A lone tryptophan, set on a β-strand beside a helical surface, marked the site on the target, a plasmid stabilization protein from Bacteroidota. A nanobody directed at this site was mutated in rounds, each starting from the best design so far, called the template. All structures and changes in binding described here were predicted, and none was measured.

Target sequence: MEITVLWSDSAISDLQDIHDYYLAKASLKVANKIVTYIVDKSLLLSKNPRIGQTETLLKHKKEEIRYLVEGNYKIVYVIEGQIVFIATIFDCRQDPNKLAKKKI

Starting nanobody: QVQLVESGGGLVQPGGSLRLSCAASGFNFLFSIIYWVRQPPGKGLEWVSGIMIITGQAIYADSVEGRFTIIRDNDKKMVYLQMTSLKTEDTAVYYCAKGRFRRSRPRFDYEGQGTQVTVSS

Predicted starting complex, target first:
Amino acid sequence: MEITVLWSDSAISDLQDIHDYYLAKASLKVANKIVTYIVDKSLLLSKNPRIGQTETLLKHKKEEIRYLVEGNYKIVYVIEGQIVFIATIFDCRQDPNKLAKKKI
Amino acid sequence: QVQLVESGGGLVQPGGSLRLSCAASGFNFLFSIIYWVRQPPGKGLEWVSGIMIITGQAIYADSVEGRFTIIRDNDKKMVYLQMTSLKTEDTAVYYCAKGRFRRSRPRFDYEGQGTQVTVSS
């Protein structure tokens, strides 16, 4: 049975921010491509939710928190039964403590 | 301005089918979550289905799972609710809503008048 992949409001906002950034800095084509890569990567979780690595910055949380990497971005997600919940899309180039402080 | 316009309701016999349409405009459709909610006669709103537009992933209330299918059309900025095996308890005004997926509960912003679905012998 396939796992349902859902995106939090925060993760959707992150994805839109990424799109806006590359639209301004490059082109619509580039912005669309980057977003498509992130989305396509996340859909792999529908078949195997544990292919991502454990997020050690958030290991103290009760939930199982993992991530996939696409380009410069972590796709941070929580596994809750038959649902994968995409919590945030984090730019790996920024201070990793910003991820540790996020409420997921 | 955010607009969500429902259509496709009508009178149908039990076991019948209907397809509801939701036309969306005035917001970033691709980066949104769209829900169908309904209000049965004399009752409050209840959640029916939701879809995250960018992924196409859908979720359903237990009462409709296996009978209803939520469908997106990104090019036309449309969301549909394909309803089959309709029951009298499906009678309600149906609204499409722009909302948020939250781990505990979704929140809904709806702007349309809704579309009436009546399932009666």

Residues are numbered sequentially along each chain, without an antibody scheme. At the start, the nanobody's first binding loop (CDR1) lay against the target helix bearing Ile12, Leu15, Gln16 and His19. CDR2 covered the target's Trp7 and its surroundings, while CDR3 reached its Leu6 and the acidic Asp9, Glu63 and Glu80.

## Round 1: positions 30 and 52

L30R+M52I ranked higher than the starting design and became the template. In CDR1, Leu30 had lacked a stable partner, whereas the longer, polar Arg30 hydrogen-bonded to target Asn32. In CDR2, the branched Ile52 kept methionine's contact with target Trp7 and exchanged Ile12 for Leu6. This round alone could not divide the credit.

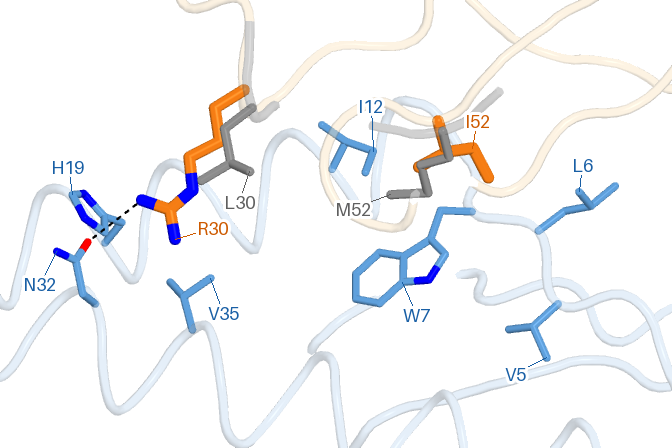
L30R and M52I near target Leu6, Trp7, Ile12 and Asn32, with old side chains in gray, new ones in orange and target residues in blue. These views use one predicted model apiece and draw its polar contacts as dashes; only those that persist from model to model count as bonds in the text.

## Round 2: positions 52 and 106

I52M+P106G scored far below the template. The restored methionine left target Leu6 to lie against Trp7, Ile12 and Leu15, the nanobody shifted, and its Gln57 parted from target Thr4. Position 106 in CDR3 had no lasting contact in either form, although glycine may have loosened the loop.

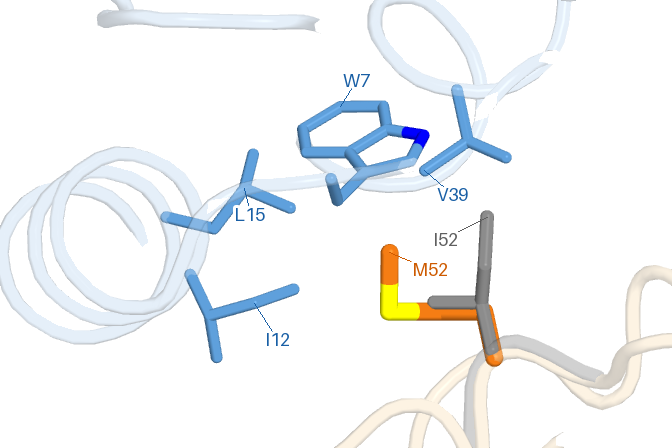
I52M near target Trp7, Ile12 and Leu15, with the old binder laid onto the new pose.

## Round 3: the start of CDR3

The predicted effect of G99P+R100F+F101L+R103S was strongly negative. In the template, Arg100 had rested on target Asp9, Phe101 had contacted target Leu6 and Phe85, and Arg103 had formed a salt bridge with target Glu80. The variant could not be placed reliably. Removing positive charge beside acidic residues was one plausible cause, and restricting the backbone with proline another.

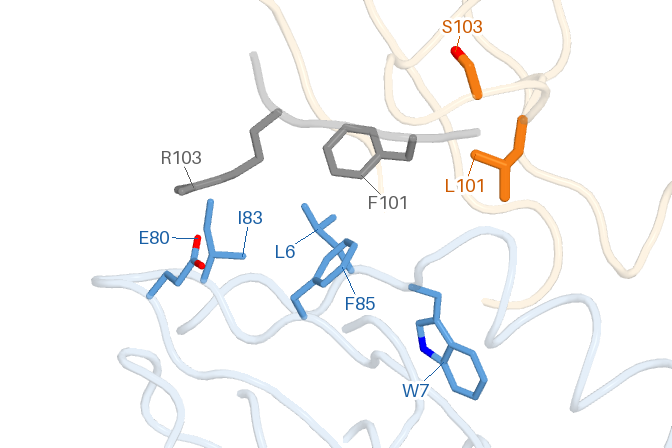
F101L and R103S near target Leu6, Glu80 and Phe85, with the variant laid onto the earlier pose.

## Round 4: position 31

F31W underperformed the template in silico. Tryptophan met the same target residues as phenylalanine (Leu15, Gln16, His19 and Val35), but the nanobody moved. Despite new contacts elsewhere, its Arg30, Ile52 and Thr55 lost target Asn32, Leu6 and Trp7, respectively. The larger ring apparently fitted only at the expense of its neighbours.

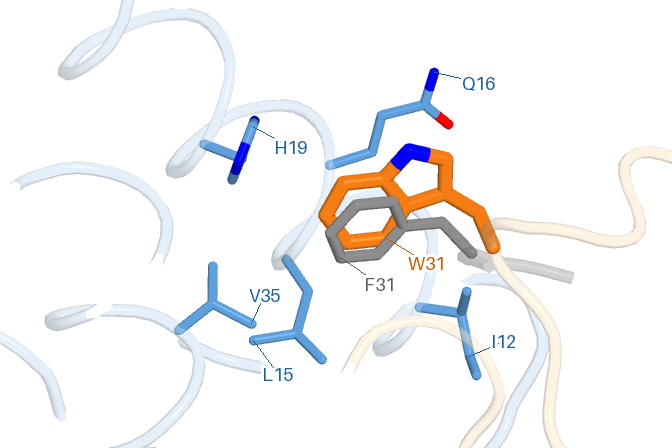
F31W against target Leu15, Gln16, His19 and Val35.

## Round 5: position 107

R107V scored above the template and was carried forward. Neither side chain at this CDR3 position engaged the target steadily. Nearby, binder Arg102 gained a salt bridge to target Asp9, while binder Phe101 lost its backbone hydrogen bond to that residue, suggesting an indirect effect through loop shape.

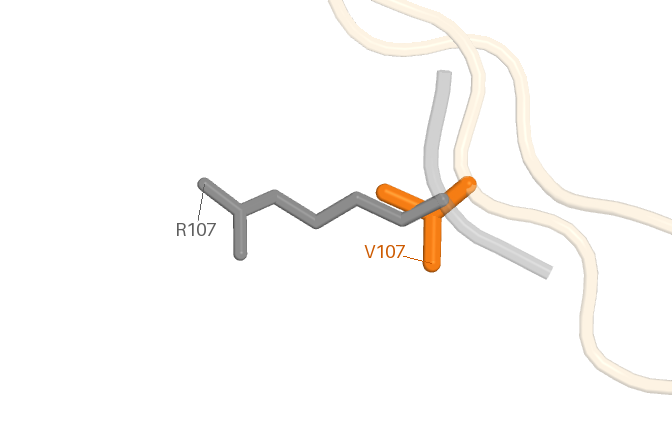
R107V, with no target residue close enough to be drawn.

## Round 6: position 30

R30L ranked far lower than the template. Leucine cannot donate a side-chain hydrogen bond, and the link to target Asn32 disappeared, although binder Thr55 gained contact with target Val39. This isolated reversion suggested that Arg30 had contributed to the gain in round 1.

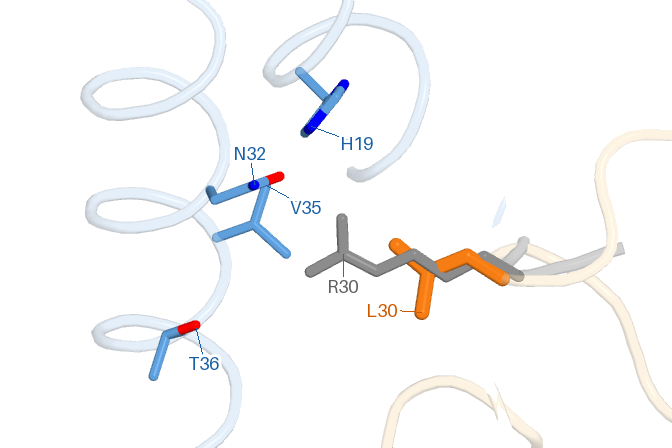
R30L near target His19, Asn32 and Val35.

## Round 7: positions 28 and 33

The predicted effect of N28S+I33T was roughly neutral, and the template was retained. These CDR1 residues had packed against target Gln16 and Ile12, respectively, and their smaller replacements only grazed them. New hydrogen bonds, from binder Phe101 and Arg103 to the target backbone at Asp9 and Ile104, may have compensated.

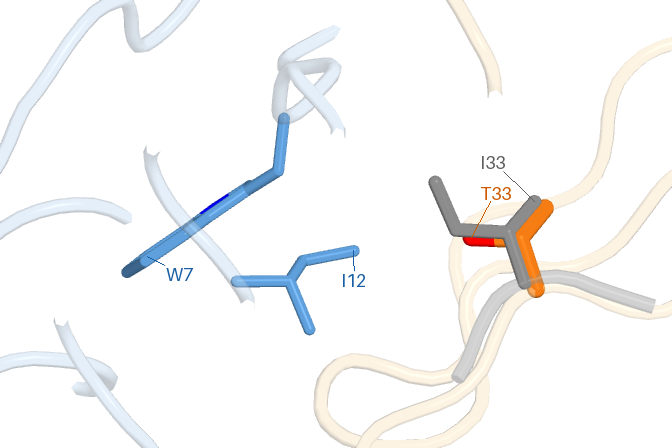
I33T beside target Trp7 and Ile12.

## Round 8: positions 34 and 108

I34M+F108I outperformed the template in silico and replaced it. Neither position, one just after CDR1 and the other in CDR3, held a steady target contact before or after. Binder Thr55 gained target Val39, and Arg103 bonded to the backbone of target Ile104, while binder Phe101 and Arg102 lost target Phe85 and Asp9. These exchanges did not clearly explain the gain.

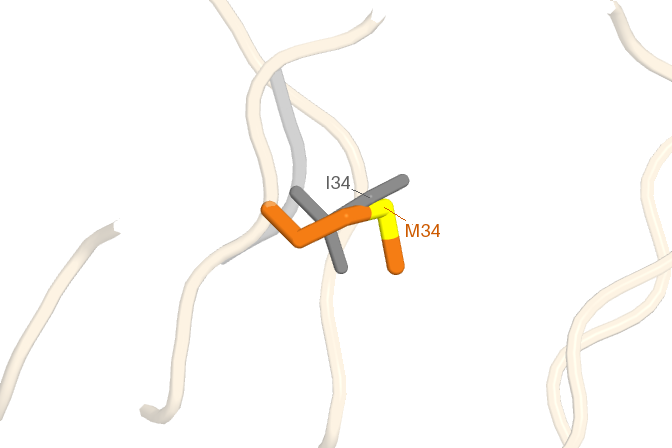
I34M, with no target residue within drawing distance.

## Round 9: positions 31 and 101

With F31H+F101I, the design scored far below the template. Phe31 had lain along target Leu15, Gln16 and His19, and Phe101 on target Leu6, but the variant had no dependable placement. A more polar ring at one position and a smaller aliphatic group at the other probably covered these surfaces less well.

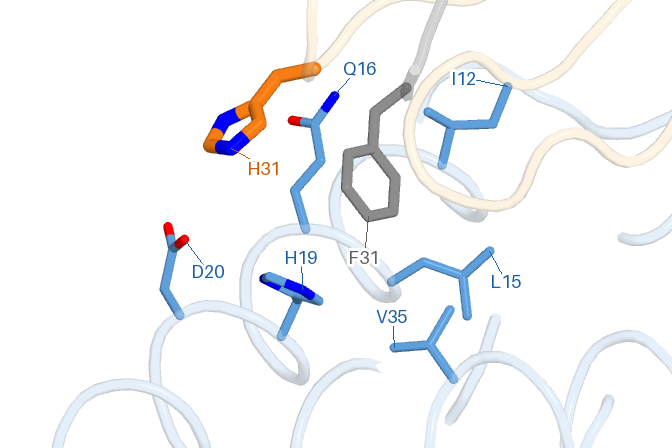
F31H near target Leu15, Gln16 and His19.

## Round 10: CDR1 and position 59

N28P+R30S+I33P+I59V had a large negative predicted effect. The template's Arg30, Ile33 and Ile59 had engaged target Asn32, Ile12 and Leu6, respectively; the variant's position was too uncertain to assign contacts. Serine lacks arginine's reach, and the prolines may have distorted CDR1, but no cause was isolated.

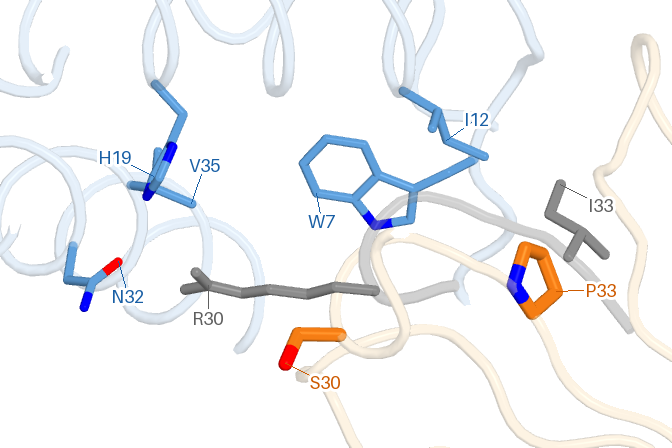
R30S and I33P near target Trp7, Ile12, His19 and Asn32.

## Round 11: positions 30 and 31

R30L+F31H ranked far lower than the template. It removed both the donor to target Asn32 and the phenyl ring against target Leu15, Gln16 and His19, and no convincing complex emerged. Because R30L had been costly alone, histidine's share remained unknown.

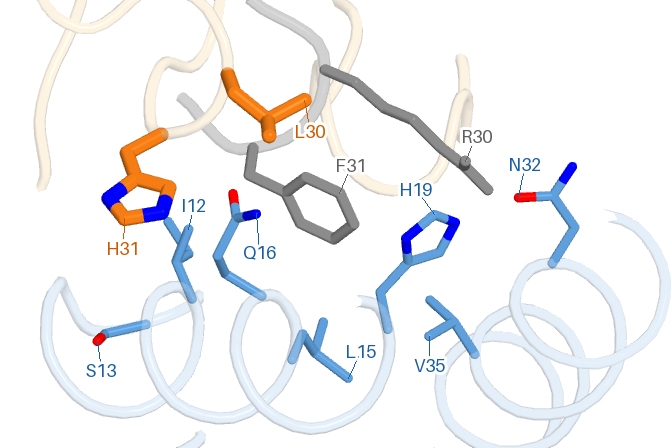
R30L and F31H near target Leu15, Gln16, His19 and Asn32.

## Round 12: positions 57 and 101

In silico, Q57Y+F101V underperformed by a wide margin. Tyr57 in CDR2 kept target Thr4 and added Val5, while Val101 kept target Leu6 and added Phe85. However, binder Arg103 lost its salt bridge to target Glu80, its packing against Phe85 and its hydrogen bond to Ile104. That disruption may have outweighed the added packing.

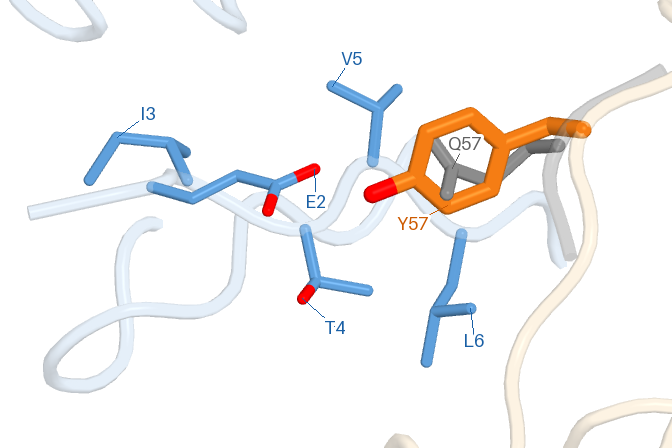
Q57Y along the target segment from Glu2 to Leu6.

## Round 13: positions 28, 30, 54 and 100

N28S+R30L+I54V+R100Y scored far below the template. Binder Ile54 had contacted target Leu15 and Val35, and Arg100 target Asp9, but the new interface could not be modelled with confidence. Loss of the bond from Arg30 to target Asn32 was the leading suspect, given round 6.

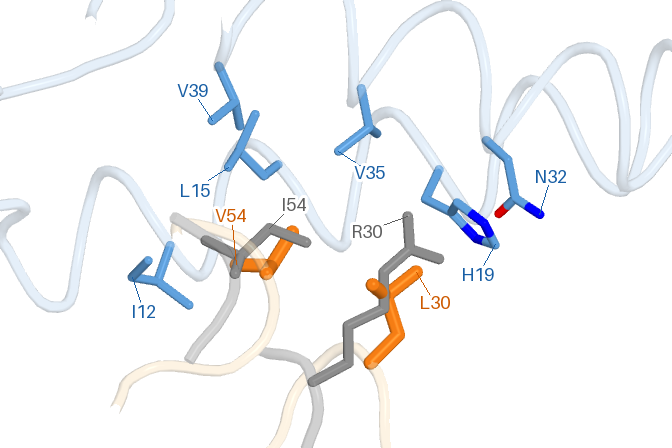
I54V and R30L near target Leu15, Asn32 and Val35.

## Round 14: positions 30, 52, 57 and 103

For R30L+I52V+Q57L+R103Y, the predicted effect was strongly negative. Arg103 had paired with target Glu63 and Glu80, salt bridges that neutral tyrosine cannot form. The other mutations altered the partners of target Asn32, Leu6, Trp7 and Thr4. With no reliable arrangement of the complex, their separate costs stayed unresolved.

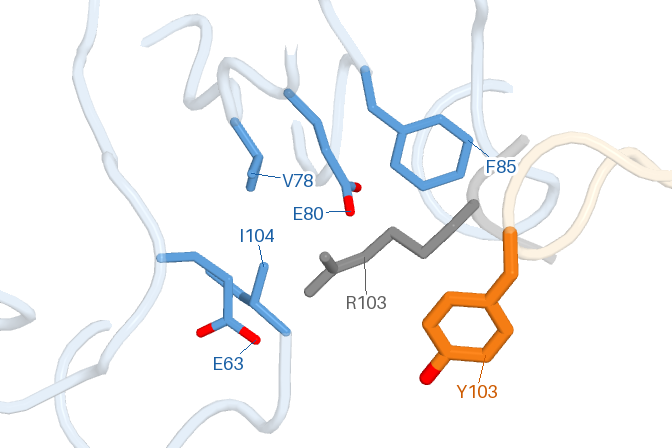
R103Y near target Glu63, Glu80, Phe85 and Ile104.

## Round 15: position 30

R30L, now made on the template carrying Met34 and Ile108, ranked far lower. The hydrogen-bond donor to target Asn32 was again removed, and this time the nanobody's placement also became uncertain. The preference for arginine thus held in both backgrounds.

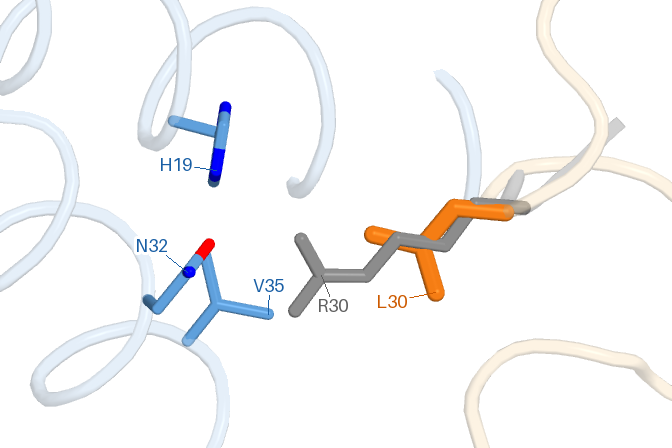
R30L beside target His19, Asn32 and Val35.

## Round 16: positions 28, 33, 54 and 100

N28S+I33T+I54V+R100H scored above the template and was adopted. Ser28 and Thr33 only brushed target Gln16 and Ile12, Val54 kept target Leu15 but lost Val35, and His100 took over arginine's place against target Asp9. Binder Arg103 gained packing against target Glu80. Contacts at the mutated positions did not explain the gain, but the presence of N28S and I54V here suggested that round 13 had suffered from its other mutations.

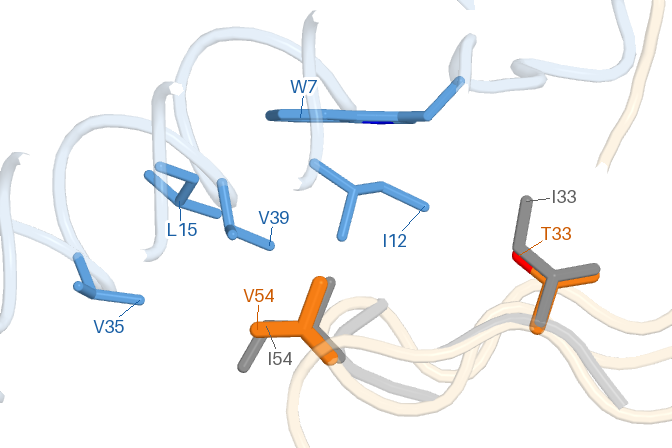
I54V and I33T near target Trp7, Ile12, Leu15 and Val35.

## Round 17: positions 30 and 55

R30Q+T55I markedly underperformed the template in silico. Arg30 had by then hydrogen-bonded to both target His19 and Asn32, which the shorter, neutral glutamine scarcely reached. Ile55 kept threonine's contacts with target Trp7 and Val39, but binder Phe31, Ile52 and Val54 lost target Val35, Leu6 and Leu15, respectively. The missing bonds, the extra bulk in CDR2, or both could have been responsible.

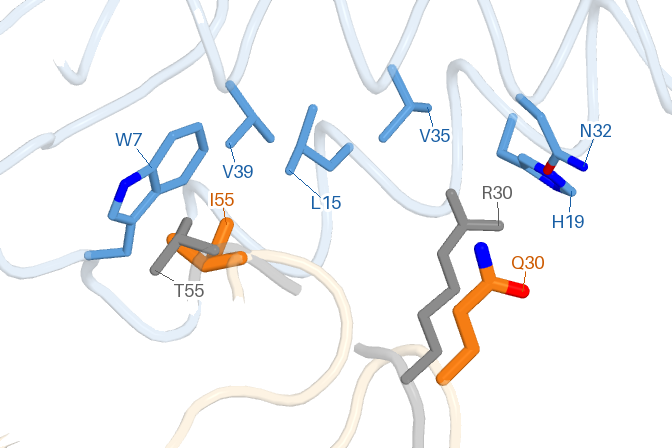
T55I and R30Q near target Trp7, His19, Asn32 and Val39.

## Round 18: positions 31 and 103

F31L+R103Y ranked far lower than the template. It removed the aromatic ring from target Leu15, Gln16, His19 and Val35, and the positive charge from target Glu63 and Glu80. No trustworthy binding geometry was predicted, and either loss might have accounted for that.

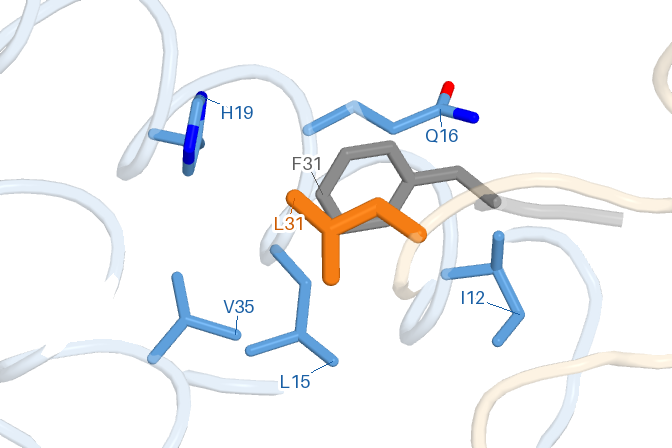
F31L near target Leu15, Gln16, His19 and Val35.

## The resulting design

The best design overall came from round 16. It carried N28S+L30R+I33T+I34M+M52I+I54V+R100H+R107V+F108I, ranked far higher than the start and had a confidently predicted interface.

Final nanobody: QVQLVESGGGLVQPGGSLRLSCAASGFSFRFSTMYWVRQPPGKGLEWVSGIIIVTGQAIYADSVEGRFTIIRDNDKKMVYLQMTSLKTEDTAVYYCAKGHFRRSRPVIDYEGQGTQVTVSS

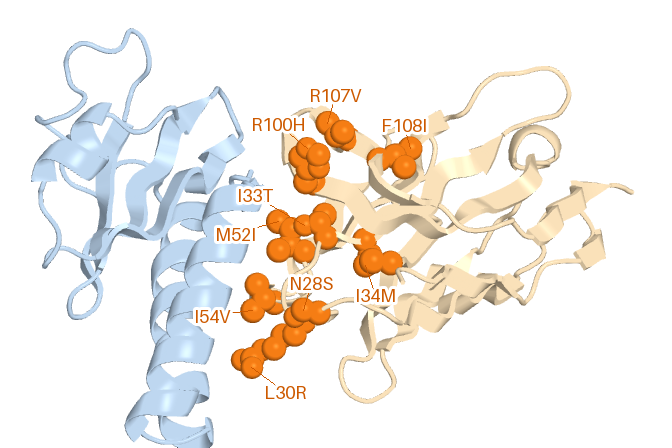
The final complex, with the target in pale blue, the binder in pale orange and side chains that differ from the start as orange spheres.

The predictions most clearly favored a long hydrogen-bond donor, arginine, at binder position 30, reaching target Asn32 and His19. Beside it they preferred phenylalanine to the bulkier tryptophan at 31, against the target's helical surface. Compact side chains (Ile52, Val54, Thr55 and Ile59) covered the hydrophobic patch of target Leu6, Trp7, Leu15 and Val39, while binder Gln57 hydrogen-bonded to the backbone of target Val5. In CDR3, the favored designs kept Phe101 on target Leu6 and a positive Arg103 at target Glu63 and Glu80, although neither was mutated alone. Binder positions 28, 33 and 100 accepted smaller residues, and some gains arose outside the contact surface.

The predictions disfavored shortening Arg30, and also the combinations that replaced Phe31, Phe101 or Arg103 or put new prolines into the loops. They favored keeping the arginines and aromatic rings engaged over adding hydrophobic contact at their expense.